# Mutational analysis of a nanobody designed against a Rokubacteria cupin protein

Target, a cupin type-2 domain-containing protein from unclassified Candidatus Rokubacteria: MKWQVGQVLKSIEHRGGRVSLHFRHRDLEVMVVEVEGGSSLVDPSLWGRSSWHLVLQGQAAFHLGNTRWELLPEESVTVDSSTPYTIVNLSPERLRLLSIVRGGSPEVEGR

Starting binder, a 117-residue nanobody (VHH): DVQLVESGGGVVQPGGSLRLSCVASGYSISDLIMGWYRQAPGKEREKVAHIYDEDYTNYADSAKGRFTISRDESKNTVYLQMNSLRPEDTAAYYCRANHLYTNEDYWGQGTLVTVSS

Computed backbone of the complex, before any changes:
């Protein structure tokens, strides 16, 4: 099945950002995360789940406790901590991430 | 809570300069993305500049080359140096702080800048 540009299963607007769900199967979710310059993204639905984030556009900082990871386009990070984290746009342009997230659903846990 | 107090606004002739200051309290500015926004009469509020830290600053196209955002952590203060001012820069200027870990926004009360020819 082909998905057209802008066609998403769900989109959540945040102050200074947006999370768009593109694909869901069981406990696996594929998202595009967007953050405006001068903003961070705080989305508790991402916490406590294993995730992988690839920079498509812009430059990101991931704040996980006292750890800071800076990412350029085509760089990625895995997060499997229950520690809350935030995503900051370090660039003048809109930050865009491809994010793959797994786990955290009671129905998935129960099978 | 964060409190933001702006100062440094005033009346200046075209081509002149002003330096705006915003003193933050409640948080260290190292935990904040600090920025300046402005709103001219009859227009929507627009971004002028923001600073994550000394290595990462961003400017609106209208501000590039004329304005410089900076900060002093020891004074918990962010600055906007405005040079080569034009009548279209006339606006109320607002300090914004975005908290890195909560994404909460805080705003100052504004300081008026008037550039009259």
């Amino acid at each position: 099945m082909k998905w057209q540009v802008g066609q998403v299963l769900k989109s959540i607007e945040h102050r200074g950002g947006r999370v768009s769900l593109h694909f869901r199967h069981r406990d696996l979710e594929v998202m595009v995360v967007e953050v405006e310059g001068g903003s961070s993204l705080v989305d508790p639905s991402l916490w406590g789940r294993s995730s992988w984030h690839l920079v498509l556009q812009g430059q990101a900082a991931f704040h996980l406790g006292n750890t800071r990871w800076e990412l350029l386009p085509e760089e990625s990070v895995t997060v499997d901590s229950s520690t809350p984290y935030t995503i900051v746009n370090l660039s003048p342009e809109r930050l865009r991430l491809l994010s793959i997230v797994r786990g955290g659903s009671p129905e998935v846990e129960g099978r | 809570d964060v409190q933001l107090v702006e100062s440094g606004g005033g009346v200046v002739q075209p081509g002149g300069s002003l330096r705006l200051s915003c003193v933050a309290s409640g948080y260290s500015i190292s935990d904040l993305i600090m920025g300046w926004y402005r709103q001219a009469p009859g227009k929507e509020r627009e971004k002028v500049a923001h600073i994550y830290d000394e290595d990462y600053t961003n400017y609106a196209d209208s501000a590039k080359g004329r304005f410089t955002i900076s900060r002093d952590e020891s004074k918990n203060t962010v600055y906007l140096q405005m040079n080569s001012l034009r009548p279209e820069d006339t606006a109320a200027y607002y300090c914004r702080a975005n908290h890195l870990y909560t994404n909460e926004d805080y705003w100052g009360q504004g300081t008026l800048v008037t550039v009259s020819s």

The site comprises target strand residues G38, S39, S40, H63, R68, E70, T86, V88 and N89, and loop residues R15, G37, V42, L90, S91 and P92. It combines exposed backbone, a small hydrophobic patch and several charged side chains. In the starting design, the nanobody's CDR2 loop mainly faces target H63, R68, E70 and L90, while CDR3 runs past target S40 toward R15.

Numbering is sequential along each chain and follows no antibody scheme. All structures and binding effects described here are computed predictions, not measurements.

## 1. D31→S, Y56→N, H99→V and N103→G

Predicted affinity increases over the starting design following these four mutations. Binder N56 still rests against target L90 but gives up the tyrosine's hydrogen bond and packing with E70. Binder V99 forms a backbone hydrogen bond to target S40, which the histidine only grazes. Binder G103 loses the asparagine's hydrogen bonds to the target backbone at R15 and S40, and position 31 makes no persistent contact before or after.

Elsewhere, binder N98 gains packing against target S39, binder L100 loses its backbone hydrogen bond to target T86, and binder D53 comes near the like charge of target E70. Valine favors an extended backbone and may help CDR3 align with the target strand, but no mutation is isolated. This mutant becomes the current lead.

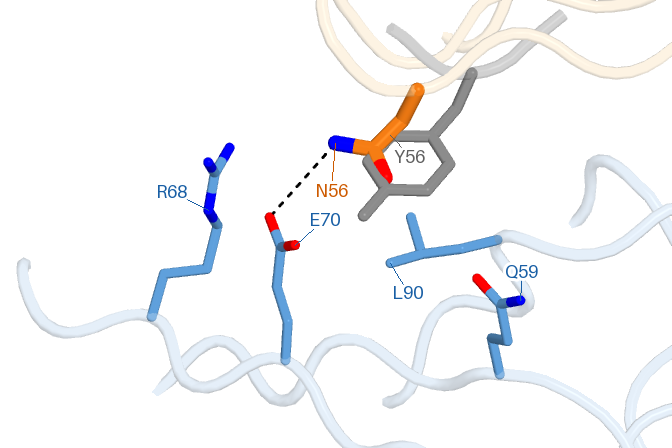
Binder Y56→N near target R68, E70 and L90, with the old side chain gray, the new one orange and target residues blue. In every panel, a dashed line is a polar contact in that particular model; the text goes by what most predictions agree on, which may be fewer bonds.

## 2. Y52→L and R96→K

The predicted verdict on this double mutant is a severely impaired binder, and it cannot be placed reliably on the target. In the current lead, binder Y52 hydrogen-bonds to target H63 and R68 and packs against both, as well as V88 and L90. Binder R96 hydrogen-bonds to target S39 and the G38 backbone. Leucine lacks the ring and hydroxyl, and lysine lacks arginine's broad array of donors, so either loss could be responsible. Neither mutation is kept.

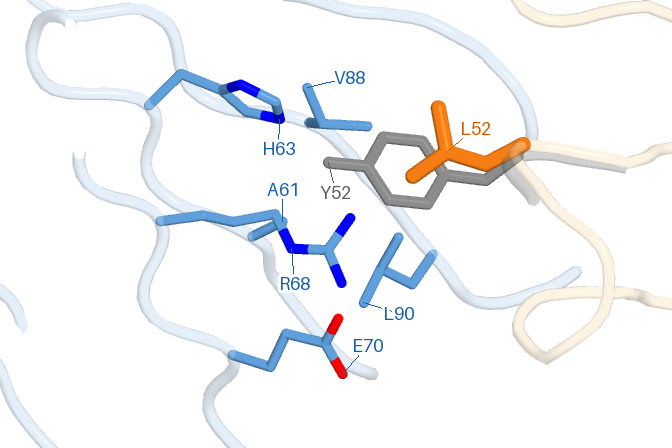
Binder Y52→L, overlaid on the lead's pose, with target H63, R68, V88 and L90.

## 3. N56→Y, V99→H, L100→I and G103→N

For modelled binding, this combination is essentially inconsequential. Three mutations restore starting residues: binder Y56 recovers its hydrogen bond to target E70, binder N103 again bonds to the target backbone at R15 and S40, and binder H99 loses the backbone bond to target S40. Binder I100, like leucine, bonds through its backbone to target S40 and lies against H63 and V88. Binder Y101 gains a hydrogen bond to target H63.

The mutant differs from the start only by D31→S and L100→I, yet roughly matches the current lead, which cautions against treating N56, V99 or G103 as essential. The lead is unchanged.

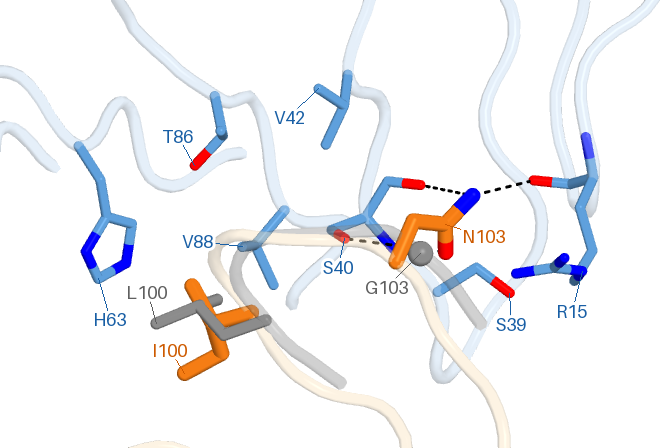
Binder L100→I and G103→N with target R15, S40, V42, H63 and V88.

## 4. I33→V and N56→R

Relative to the current lead, predicted affinity decreases sharply after this pair of mutations, and no dependable binding mode emerges. In the lead, binder I33 covers target G38 and S39, and binder N56 touches target L90. The shorter valine may leave a gap over the strand, while arginine would bring bulk and positive charge near target R68. Both mutations are discarded.

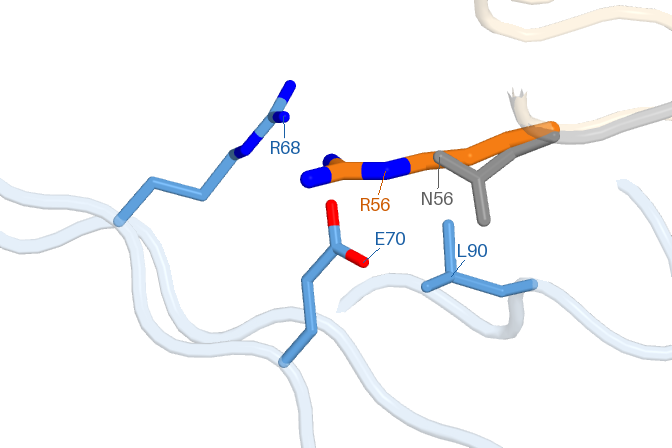
Binder N56→R, overlaid on the lead's pose, with target R68, E70 and L90.

## 5. H50→S, N58→A, T102→W and E104→W

This quadruple mutant is predicted to be a greatly impaired binder, with no well-defined position on the target. In the current lead, binder N58 hydrogen-bonds to the backbone of target L90 and lies against S91 and P92. Binder H50 meets target G38, binder E104 meets target R15, and binder T102 skims target R15 and V42. Alanine cannot make a side-chain hydrogen bond, and the tryptophans may crowd the area around target R15, although these effects cannot be separated. The lead stands.

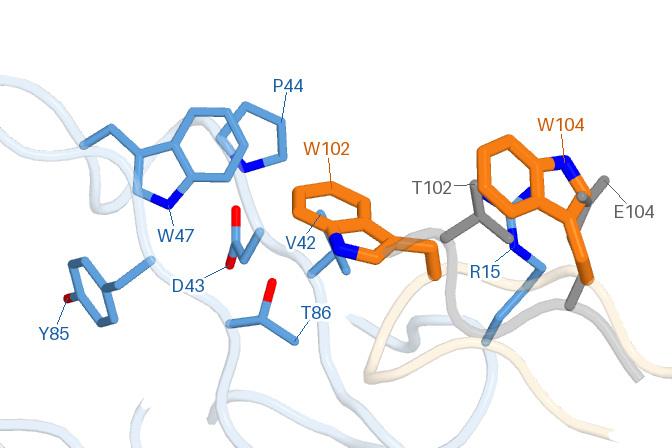
Binder T102→W and E104→W, overlaid on the lead's pose, with target R15, V42, P44 and W47.

## 6. Y52→E and T102→Y

For predicted binding, these two mutations are very harmful, and the modelled complex is too uncertain to interpret. Glutamate at binder position 52 could in principle pair with target R68, but it removes the ring that covers target V88 and L90 and puts an acid near E70. Tyrosine at binder position 102 adds bulk where contact is marginal. The current lead is retained.

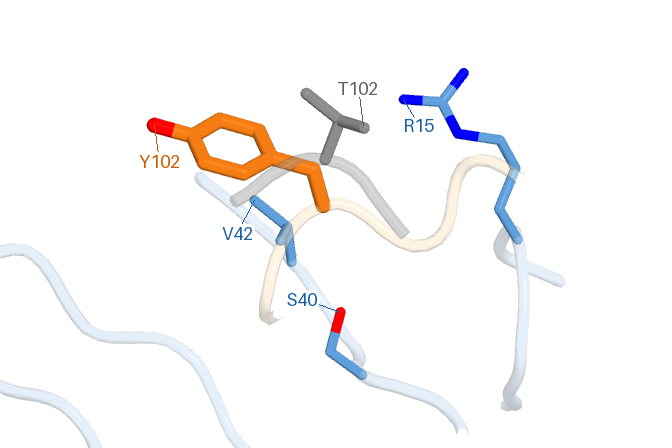
Binder T102→Y, overlaid on the lead's pose, with target R15, S40 and V42.

## 7. H50→T and E104→D

Computed affinity increases over the current lead following these two mutations. Binder D104 forms a salt bridge with target R15, where the glutamate only packs, suggesting that the shorter side chain positions the same charge better. Binder T50 retains only a glancing contact with target G38. The salt bridge is the more evident explanation, though the threonine may also contribute. This mutant becomes the current lead.

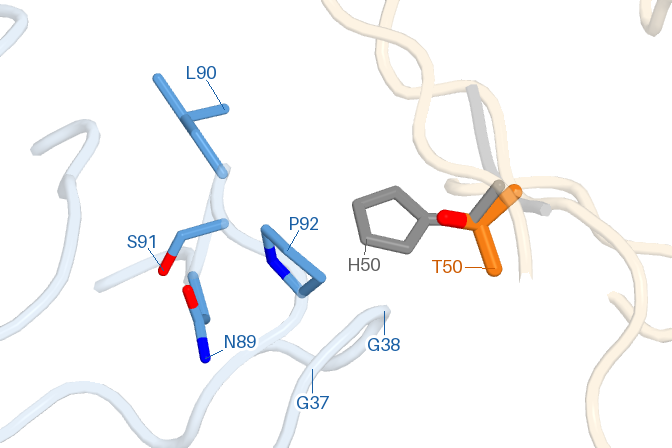
Binder H50→T with target G37, G38, L90 and P92.

## 8. N56→K and L100→M

The computed verdict on this pair is a much poorer binder. Binder K56 gains a salt bridge with target E70 but leaves L90. Binder M100 keeps the backbone hydrogen bond to target S40 and the packing against V88, but loses H63. The like-charge approach of binder D53 to target E70 also disappears.

The electrostatic changes look favorable, so the contacts do not readily explain so large a drop. Lost packing and the cost of ordering flexible side chains may contribute. Neither mutation is carried forward.

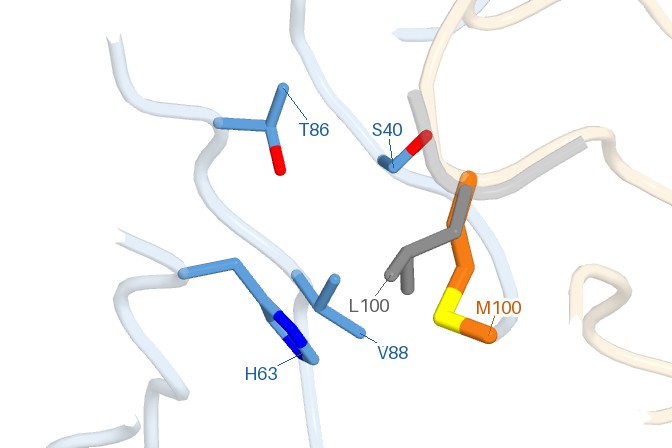
Binder L100→M with target S40, H63, T86 and V88.

## 9. Y52→F and Y101→L

Replacing these two tyrosines is highly detrimental to predicted binding and leaves the nanobody's placement unresolved. Phenylalanine keeps the ring of binder Y52 but lacks the hydroxyl for hydrogen bonding to target H63 and R68. Binder Y101 only brushes target V42, H63 and T86 in the current lead. This points toward a role for the Y52 hydroxyl, although Y101→L could instead disturb the shape of CDR3. The lead is unchanged.

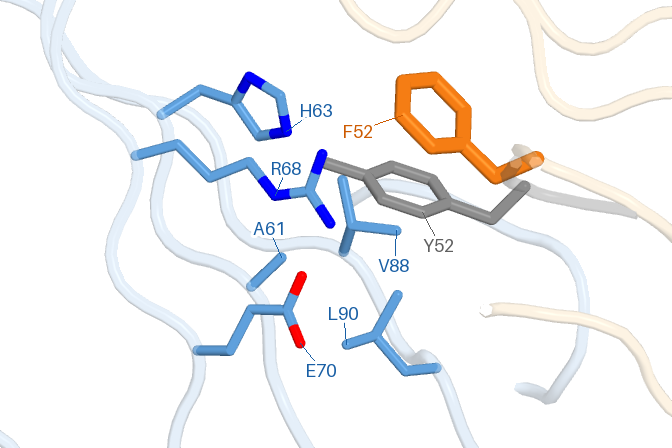
Binder Y52→F, overlaid on the lead's pose, with target H63, R68, V88 and L90.

## 10. T50→S and L100→T

Expected affinity falls far below that of the current lead with these mutations, and no trustworthy complex is obtained. In the lead, binder L100 sits against target H63 and V88, a surface that the smaller, more polar threonine probably covers poorly. Binder T50 has little contact with the target, but its methyl group could matter within the nanobody. Both mutations are dropped.

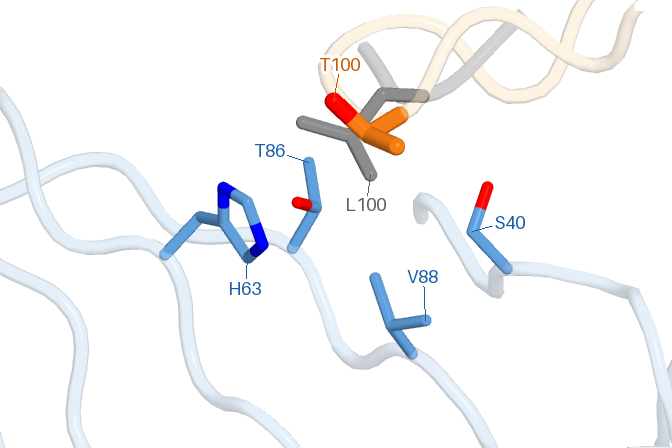
Binder L100→T with target S40, H63, T86 and V88.

## 11. I33→L and Y52→L

The double leucine mutant is predicted to be a severely weakened binder and has no reliable docking geometry. In the current lead, binder I33 fits against target G38, S39 and V88, and leucine's different branching may spoil that fit. Y52→L again removes an aromatic ring and its hydroxyl. Its presence in mutant 2 as well makes it the likelier cause, without isolating it. The lead stands.

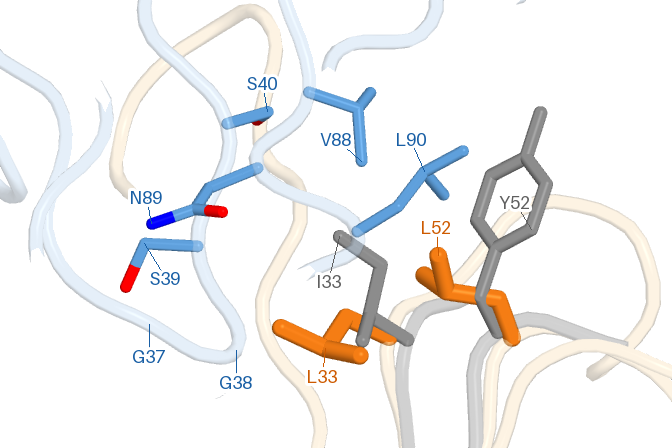
Binder Y52→L and I33→L, overlaid on the lead's pose, with target G38, S39, V88 and L90.

## 12. Y52→G and N56→S

For modelled binding, shortening these two CDR2 residues is very harmful, and the mutant's contacts cannot be assigned with confidence. Binder Y52 and N56 both touch target L90 in the current lead, so the mutations probably uncover this hydrophobic side chain. Glycine also forfeits the tyrosine's hydrogen bonds and may loosen the loop. Neither mutation is kept.

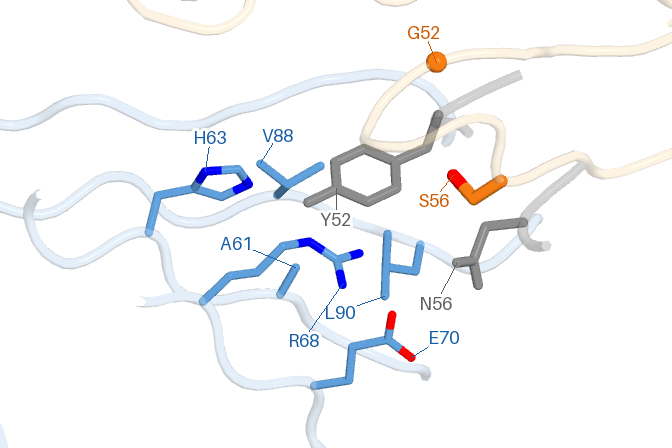
Binder Y52→G and N56→S with target H63, R68, E70, V88 and L90.

## 13. T50→F, N58→H, R96→V and D104→S

Predicted affinity decreases steeply following these four mutations, with no convincing bound arrangement. Three replace polar links in the current lead: binder N58 to the target L90 backbone, binder R96 to target G38 and S39, and binder D104 to target R15. Phenylalanine at binder position 50 may also be too large for the space beside target G38. The individual costs are unknown, and the lead is retained.

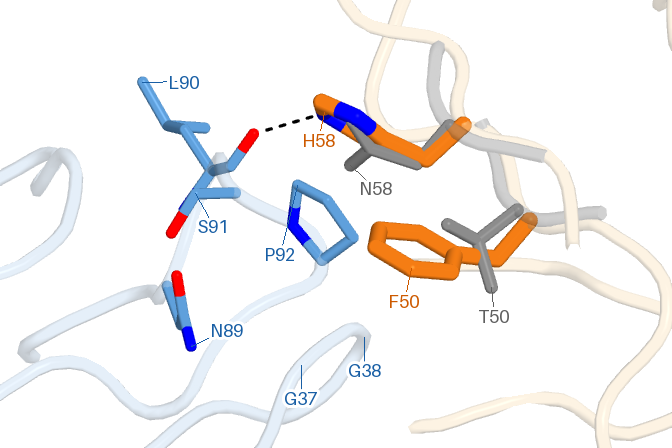
Binder N58→H and T50→F with target G38, L90, S91 and P92.

## 14. L100→P and G103→H

The prediction for this CDR3 mutant is a greatly impaired binder whose orientation on the target is uncertain. In the current lead, the backbone of binder L100 hydrogen-bonds to target S40. Proline has no amide hydrogen and restricts backbone geometry, so it plausibly disrupts this pairing. Histidine may crowd binder position 103, although the asparagine in mutant 3 shows that a side chain can fit there. Both mutations are discarded.

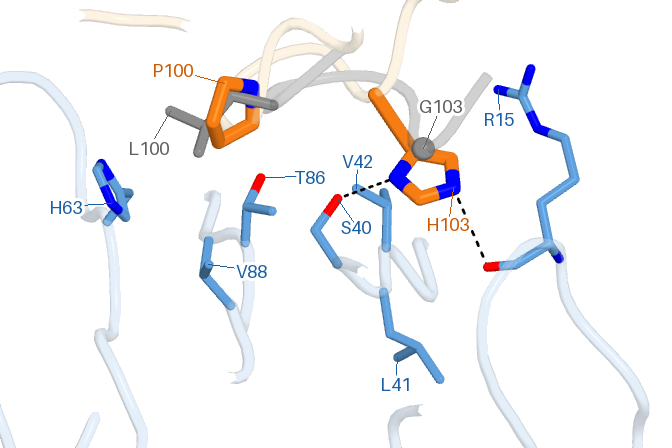
Binder L100→P and G103→H with target R15, S40, V42, H63 and V88.

## 15. D53→E and L100→I

For predicted binding, these two mutations are beneficial. Binder E53 keeps the salt bridge to target R68, adds a hydrogen bond and packing with H63, and is no longer close to the like charge of E70. Binder Y52 changes partners, giving up its contact with target H63 and its hydrogen bond to R68 while bonding to the target backbone at G38 and N89. Binder I100 retains contact with target S40 and H63 but no longer packs against V88.

Glutamate's extra reach is a plausible source of the gain, although isoleucine may assist the rearrangement. This mutant becomes the current lead.

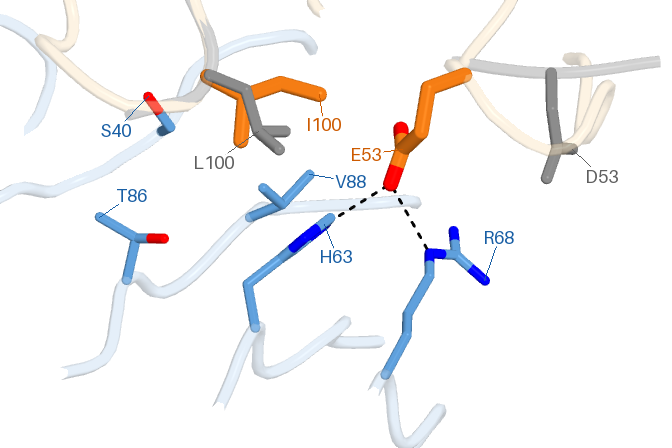
Binder L100→I and D53→E with target S40, H63, R68 and V88.

## 16. E53→D, N56→R, V99→H and D104→E

With the current lead as reference, computed affinity decreases greatly after these four mutations, and no credible complex results. In the lead, binder E53 engages target H63 and R68, binder V99 bonds to target S40, and binder D104 pairs with target R15. The mutations at these positions restore residues that the starting complex accommodates. Suspicion therefore falls on N56→R, shared with mutant 4, which here replaces a compact amide hydrogen-bonded to target R68 and E70 with a long cation. The reversions may add to the loss, and the lead is unchanged.

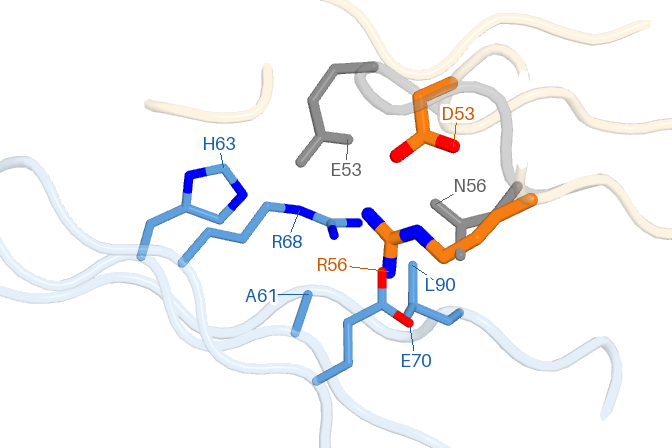
Binder N56→R and E53→D, overlaid on the lead's pose, with target H63, R68, E70 and L90.

## Final design and interface preferences

The best design overall is mutant 15: DVQLVESGGGVVQPGGSLRLSCVASGYSISSLIMGWYRQAPGKEREKVATIYEEDNTNYADSAKGRFTISRDESKNTVYLQMNSLRPEDTAAYYCRANVIYTGDDYWGQGTLVTVSS

It carries D31→S, H50→T, D53→E, Y56→N, H99→V, L100→I, N103→G and E104→D. Its predicted binding is far better than that of the starting design, and its interface is modelled with moderate confidence.

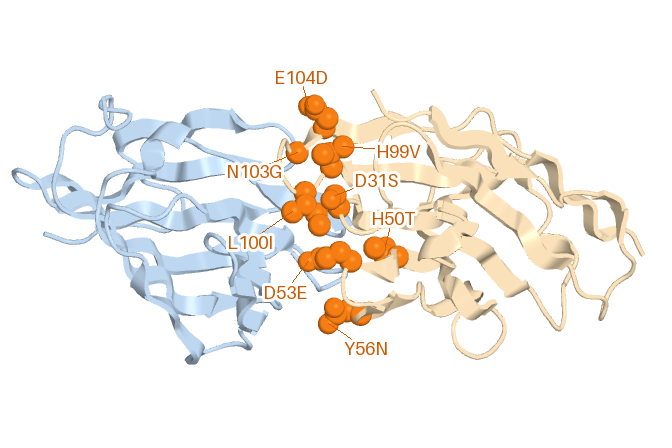
The final complex, with the target pale blue, the binder pale orange and side chains that differ from the start as orange spheres.

Because every mutant combines mutations, preferences at single positions are inferences. Along target G38 to S40, the predictions favor close packing and hydrogen bonding: isoleucine at binder position 33, arginine at 96, asparagine at 98, and a backbone at 99 and 100 able to pair with target S40. A branched hydrophobic side chain, leucine or isoleucine, suits binder position 100 beside target H63.

In CDR2, they favor tyrosine at 52, which covers target V88 and L90 while also hydrogen-bonding, and compact amides at 56 and 58. The target's arginines appear best met by acids of suitable length, with glutamate at binder position 53 for target R68 and aspartate at binder position 104 for target R15.

The predictions disfavor every tested combination that replaces binder I33, Y52, N58 or R96, places lysine or arginine at 56, puts methionine, threonine or proline at 100, or adds a large aromatic residue at 102.